Swapping side chains on a small helical binder for a TonB C-terminal domain

The target here is the C-terminal part of a TonB protein from the Gram-negative bacterium Algoriphagus. TonB proteins carry energy from the inner membrane to transporters in the outer membrane. The sequence used may be one domain of the full protein.

Target sequence: MTSCSNSGSSGSEEVFLLNQLDKQPEFEGGYEQFILYISEEVKKAPEGTFDGIEDKVFIDFIIDKEGSVSHVSLKNPLPSGAAKELKSILEKCPAWAPGQMNGKPVASFQTLPIKF

The binder is a minibinder, a single chain of 89 residues.

Starting design: GEEEVIKFFDKLFDLMEEKGLTDSEAFELVDKMYEKNKGSSEFQKYMKRAIRRRIKRAEKILKSVPKDSKRYNRIYYIRNTFKQTLYFV

Nothing below was measured at the bench: the complexes are computer models, and each outcome is a judgement of binding drawn from how the modelled interface scores.

The starting design meets the target mainly through two of its helices, helix 2 and helix 4. On helix 2, the binder's F27 sits against the target's F58, T111 and P113. Further along that helix, D31 and E35 both form salt bridges with the target's K56, although E35 also lies close to the target's D55, which has the same negative charge. Y34 rests on K56 as well.

Helix 4 covers more ground. Near its start, N73 hydrogen-bonds to the backbone of the target's L21 and Q24 and touches D22. Y76 contacts Q24 and hydrogen-bonds to E26, while Y77 lies against L18, N19 and Q24. Further on, K83 pairs with the target's E32, Q84 touches Y31, L112 and P113, and Y87 sits on Y31. F88 reaches K56, F58 and P113, so it shares part of its surface with F27. The site is therefore mixed, with a greasy patch around F58 and P113, charged residues beside it, and a loop that offers its backbone.

Each variant below carries one swap, made on the reference, meaning the best design so far. A swap is kept only if its variant ranks above that reference.

The first variant is Y87V, near the end of helix 4. It is a better predicted binder than the starting design, so V87 is carried forward into the reference. The tyrosine's contact with the target's Y31 goes, and the smaller valine touches I114 and K115 instead. Some neighbors shift too: N73 gains a contact with K23, while D31 and Y34 lose theirs with K56. A likely reason for the gain is that a compact, nonpolar side chain suits the nonpolar I114.

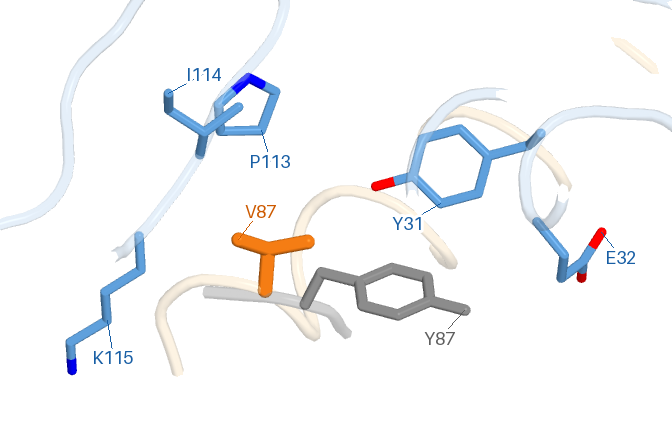
Close-up of Y87V, with the old side chain in gray, the new one in orange and the target's Y31, E32, P113, I114 and K115 in blue. Dashes in these pictures mark polar contacts in a single prediction; the text counts only contacts that most of the models share.

Next door on helix 4, F88Y adds a hydroxyl group to the phenylalanine ring. This variant ranks lower than the reference, and F88 stays. The tyrosine still touches the target's K56, F58 and P113, just as the phenylalanine does, so no contact at this position is lost. The added polarity may be unwelcome beside F58 and P113, though the contacts themselves don't show a cost.

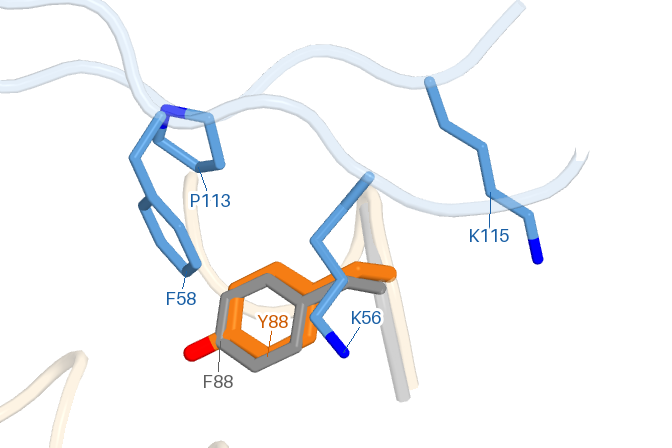
Close-up of F88Y with the target's K56, F58, P113 and K115.

K32E reverses a charge on helix 2. The swap is predicted to be tolerated, with binding about level with the reference, and it is not carried forward. Neither the lysine nor the glutamate makes a steady contact with the target. That fits the flat result: even a full change of charge seems to matter little where the side chain has no close partner.

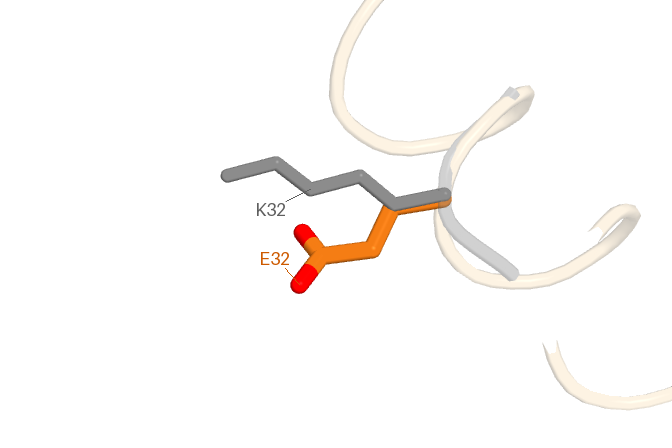
Close-up of K32E, where no target residue is close enough to be drawn.

Y77H replaces one ring with a smaller, more polar one on helix 4. Predicted binding hardly changes, so the reference keeps Y77. Both side chains lie against the target's L18, N19 and Q24. Elsewhere, the binder's D23 gains a hydrogen bond to the backbone of T111, and S24 touches T111 too. An aromatic ring of either kind appears able to cover this spot, which may be why the two rank alike.

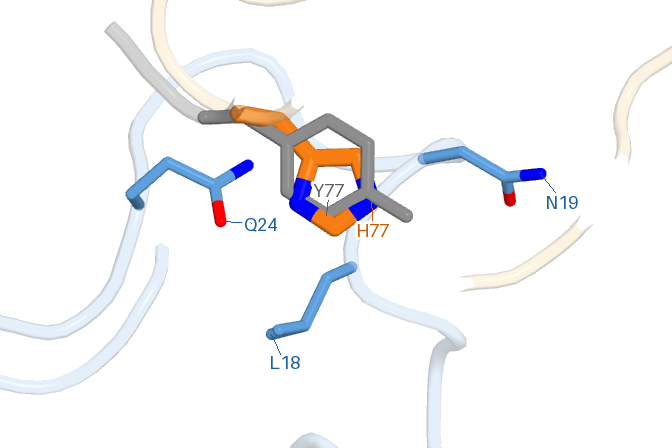
Close-up of Y77H with the target's L18, N19 and Q24.

E35F puts a large nonpolar ring on helix 2 in place of a negative charge. It is predicted to be strongly damaging, and E35 remains. The glutamate's salt bridge with the target's K56 disappears, and the phenylalanine finds no steady contact to replace it. D31 also loses its contact with F58. The swap does remove the like charge near the target's D55, but losing the attraction to K56 probably outweighs that relief.

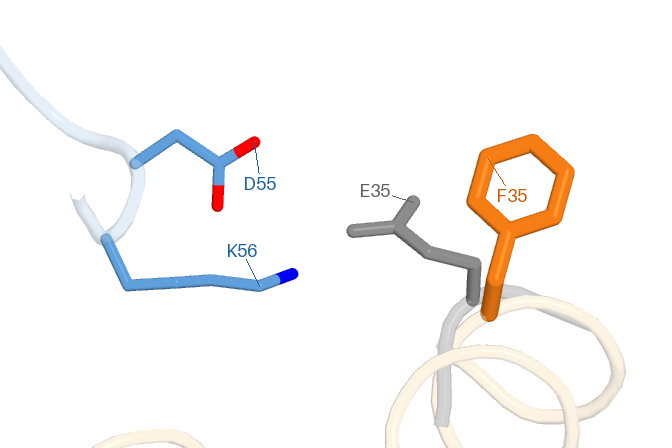
Close-up of E35F with the target's D55 and K56.

F27S, also on helix 2, trades a large aromatic side chain for a small polar one. The result is a far poorer predicted binder, and F27 is retained. The phenylalanine touches the target's F58, T111 and P113, whereas the serine has no steady contact with any of them. The backbone hydrogen bond from the binder's G20 to the target's N19 is lost as well. Serine is probably too small and too polar to fill the space.

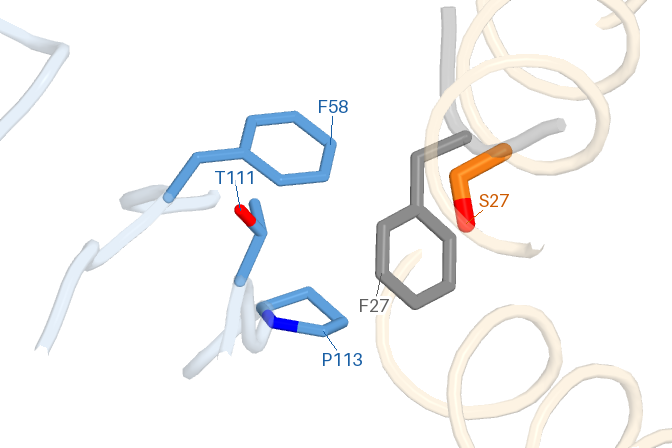
Close-up of F27S with the target's F58, T111 and P113.

With F88T, the ring at position 88 gives way to a short side chain that carries a hydroxyl. The swap is predicted to impair binding, so the reference is unchanged. Threonine still touches the target's K56 and P113 but no longer reaches F58, and D31 loses its contact with F58 too. Less nonpolar surface against F58 is a reasonable explanation.

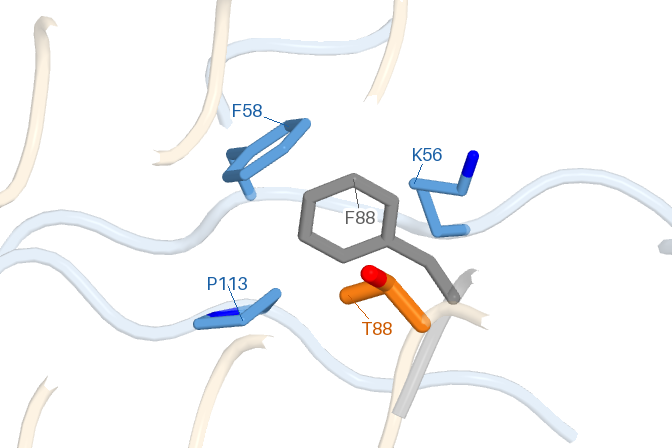
Close-up of F88T with the target's K56, F58 and P113.

K83A removes a positive charge from helix 4. It ranks about level with the reference and is not adopted. K83's salt bridge with the target's E32 goes, and the alanine touches Y31 instead. In this model the binder's R79 forms a salt bridge with E32, so another positive charge may be making up for the missing lysine.

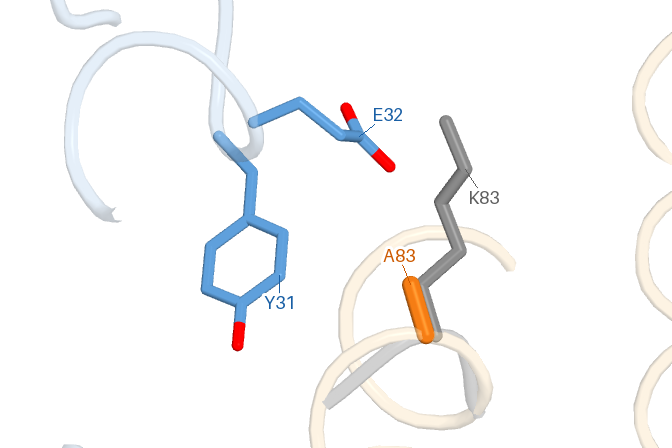
Close-up of K83A with the target's Y31 and E32.

Position 27 comes up again with F27L, which keeps a sizeable nonpolar side chain but drops the ring. Predicted binding is about the same, and F27 stays in the reference. Leucine keeps the contacts with the target's T111 and P113 and gives up the one with F58. The likely lesson is that bulk and greasiness count for more here than aromaticity.

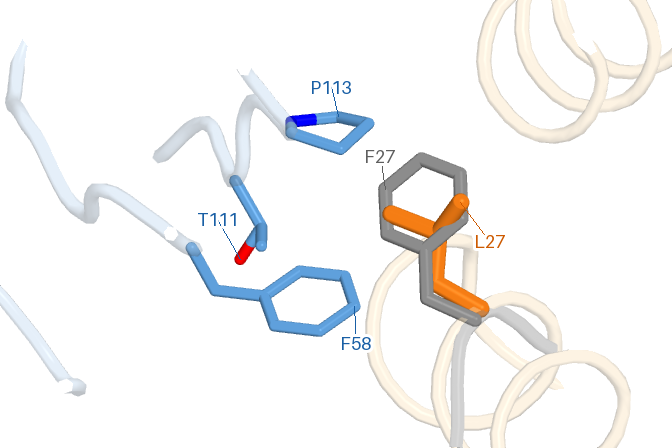
Close-up of F27L with the target's F58, T111 and P113.

N73M takes a polar side chain at the start of helix 4 and makes it long and nonpolar. This is a poorer predicted binder, and N73 stays. The asparagine hydrogen-bonds to the backbone of the target's L21 and Q24 and touches D22 and K23; the methionine keeps only the contact with D22. V87 and Q84 pick up extra contacts, but they don't rescue the ranking. Methionine's side chain cannot replace those hydrogen bonds, which probably explains the drop.

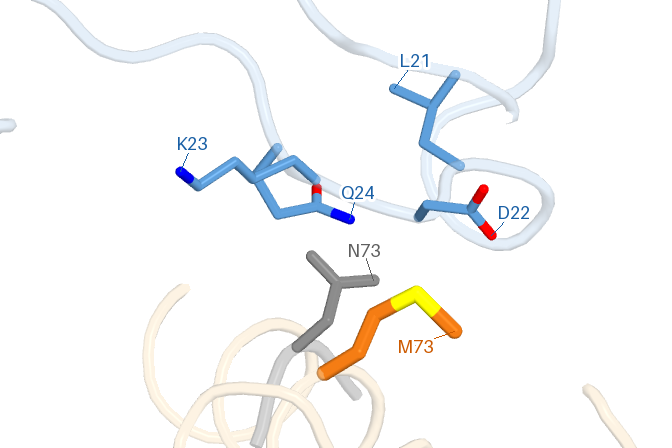
Close-up of N73M with the target's L21, D22, K23 and Q24.

E28Q neutralizes a negative charge on helix 2 while keeping the side chain's size almost the same. The swap is predicted to be tolerated, neither gaining nor losing noticeably, and E28 is kept. The glutamate has no steady contact with the target, and the glutamine makes only a faint one with K75. With so little interaction either way, a flat outcome is unsurprising.

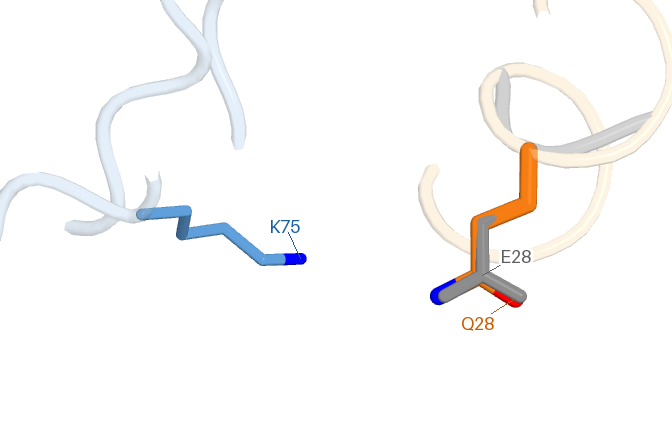
Close-up of E28Q with the target's K75.

D23L sits near the start of helix 2 and exchanges a negative charge for a nonpolar side chain. It ranks far lower than the reference, so D23 remains. In the reference model, the aspartate only grazes the target's L18 and T111, while the leucine settles against T111. The like-charge approach between E35 and the target's D55 also disappears, which should help if anything. The contacts therefore don't explain so large a loss.

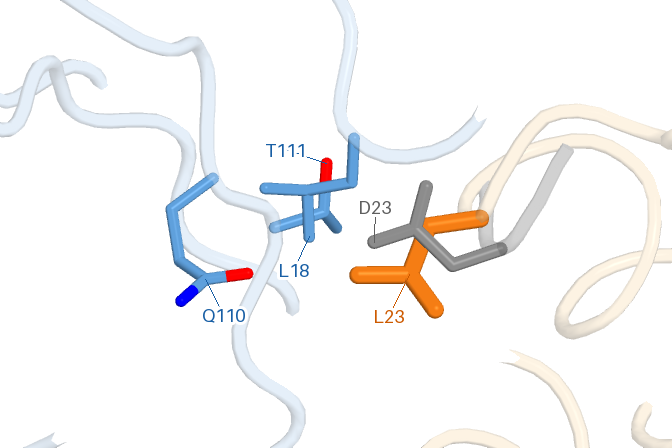
Close-up of D23L with the target's L18, Q110 and T111.

N73L tests another nonpolar side chain at position 73. This one is predicted to impair binding severely, and N73 is kept. Like methionine, leucine loses the hydrogen bonds to the backbone of the target's L21 and Q24 and holds on only to D22. The shared loss of polar bonding probably explains why both swaps do poorly, but the contacts don't say why leucine fares worse than methionine.

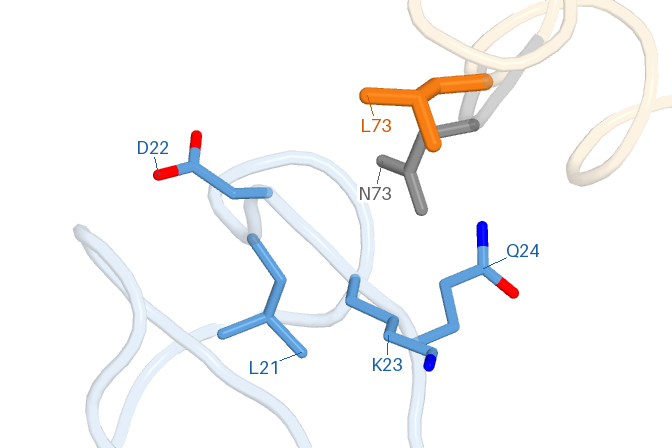
Close-up of N73L with the target's L21, D22, K23 and Q24.

E28M returns to position 28 with a long nonpolar side chain. It makes no clear difference to predicted binding, and the reference is unchanged. Unlike the glutamate, the methionine does touch the target, lying against F58. That is a sensible nonpolar pairing, yet it brings no visible benefit, and the contacts don't show why.

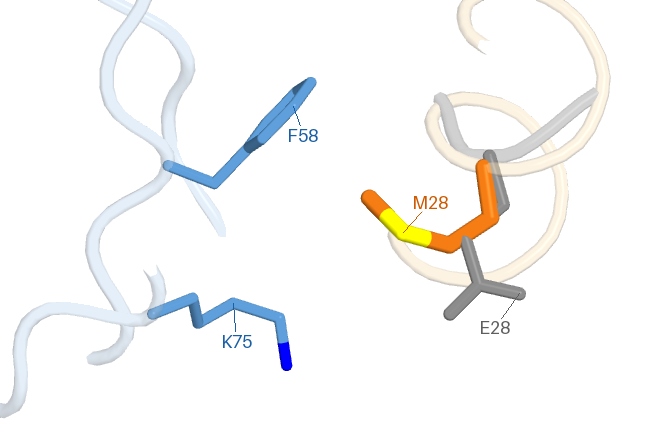
Close-up of E28M with the target's F58 and K75.

Y34Q, on helix 2, replaces an aromatic ring with a smaller polar side chain. The variant ranks below the reference, and Y34 stays. The tyrosine makes only light contact with the target's K56 and K115, while the glutamine forms a hydrogen bond to K56. On paper that looks like a fair exchange, but V87 also loses its contact with I114. That shift may contribute to the poorer ranking, though the evidence is thin.

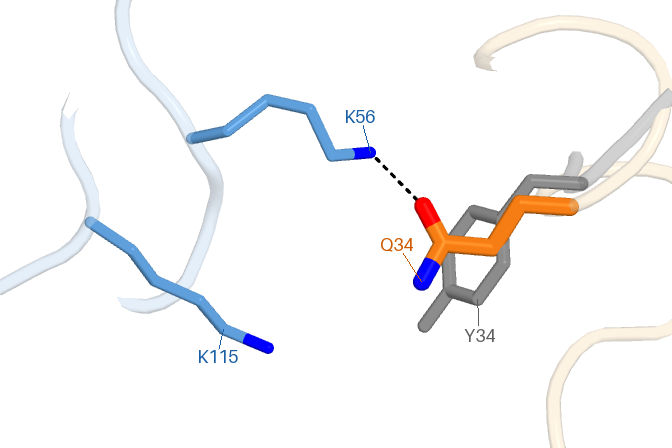
Close-up of Y34Q with the target's K56 and K115.

F27V places a smaller nonpolar side chain at position 27. It is a poorer predicted binder, so F27 holds its place. Valine keeps the contact with the target's F58 but loses T111 and P113, the two that leucine retains. Being nonpolar is apparently not enough at this position, and valine is probably too short to fill the space.

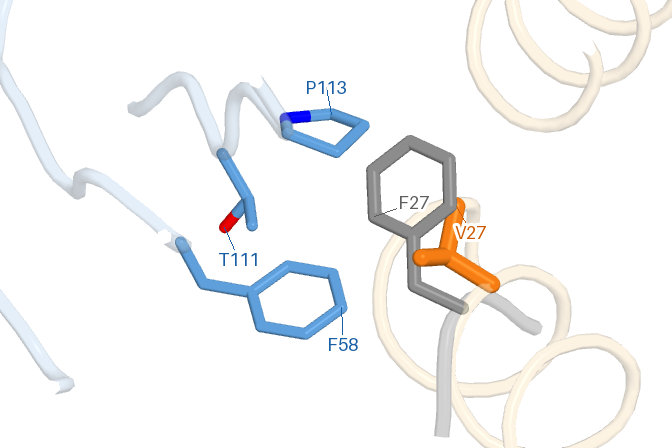
Close-up of F27V with the target's F58, T111 and P113.

Q84W introduces a very large ring on helix 4. Predicted binding stays about the same, and Q84 is kept. The glutamine touches the target's Y31 and P113; the tryptophan adds F34, I35 and L112 to those. N73, meanwhile, loses its contact with K23. The wider coverage doesn't translate into a better ranking, and the contacts alone don't settle why.

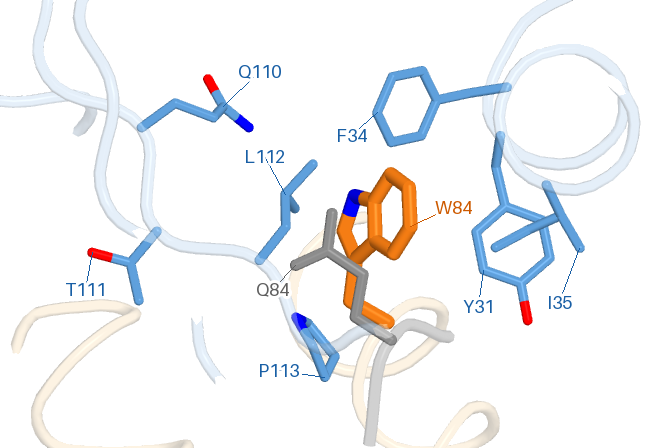
Close-up of Q84W with the target's Y31, F34, I35, Q110, T111, L112 and P113.

Y77F goes back to position 77 and removes only the hydroxyl from the tyrosine. It is predicted to be advantageous, and F77 joins V87 in the reference. The phenylalanine lies against the same three target residues as before, L18, N19 and Q24, and the binder's D23 gains a hydrogen bond to the backbone of T111. The tyrosine's hydroxyl has no recorded hydrogen bond to the target, so shedding it may cost nothing and leave a ring better suited to L18.

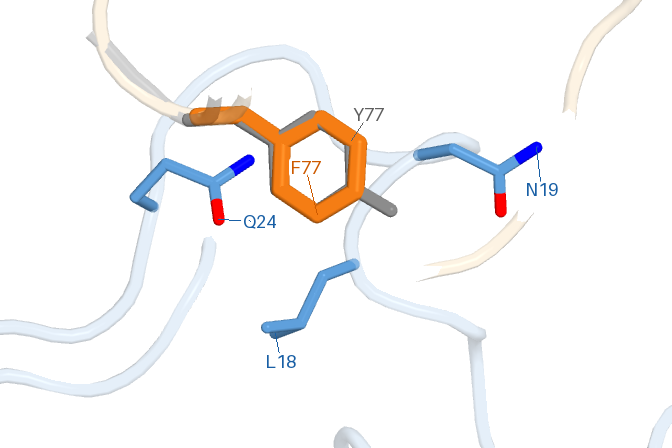
Close-up of Y77F with the target's L18, N19 and Q24.

The best design overall is therefore the starting sequence with Y87V + Y77F, and it ranks far higher than the start in predicted binding.

Final design: GEEEVIKFFDKLFDLMEEKGLTDSEAFELVDKMYEKNKGSSEFQKYMKRAIRRRIKRAEKILKSVPKDSKRYNRIYFIRNTFKQTLVFV

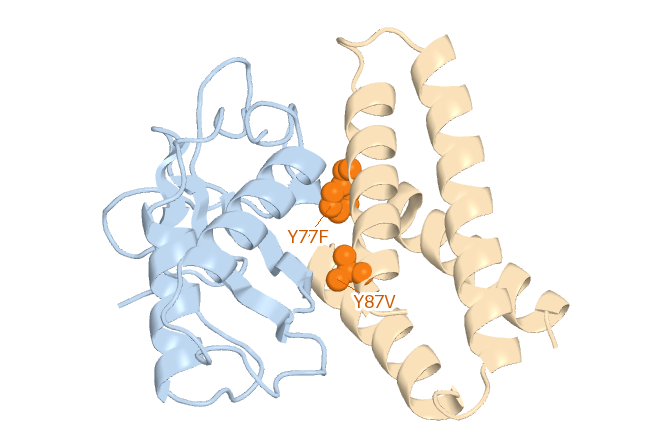
The whole final complex, with the target in pale blue, the binder in pale orange and the side chains that differ from the start shown as orange spheres.

What does this target want from a binder? The predictions favor a nonpolar core facing the target's F58, T111 and P113, supplied by positions 27 and 88. Position 27 needs a large nonpolar side chain: phenylalanine and leucine rank alike, valine falls behind and serine falls much further. At position 88 phenylalanine is the best of those tried, and both replacements that carry a hydroxyl, tyrosine and threonine, rank lower.

Around that core, specific polar groups appear to matter. Position 73 calls for a side chain that can hydrogen-bond to the backbone of the target's L21 and Q24, as asparagine does, and the nonpolar methionine and leucine both do worse. At position 35, a negative charge facing K56 looks valuable despite the nearby D55, at least compared with phenylalanine. D23 is also best left alone, since leucine there is strongly disfavored, though the reason is unclear. Y34 is preferred over glutamine, again without a firm explanation.

On the rest of helix 4, position 77 suits an aromatic ring, with phenylalanine ahead of tyrosine and histidine, and position 87 favors a compact valine over tyrosine. Other positions are more forgiving. K83 can become alanine, perhaps because R79 can also pair with E32, and positions 28 and 32 accept the changes tried with little effect.

The things to avoid are small or polar side chains in the greasy core, and nonpolar ones where the binder makes hydrogen bonds or salt bridges. Extra contact is also no guarantee of a gain: Q84W and E28M both touch more of the target without ranking higher. Whether the final design binds in reality remains unknown until it is tested.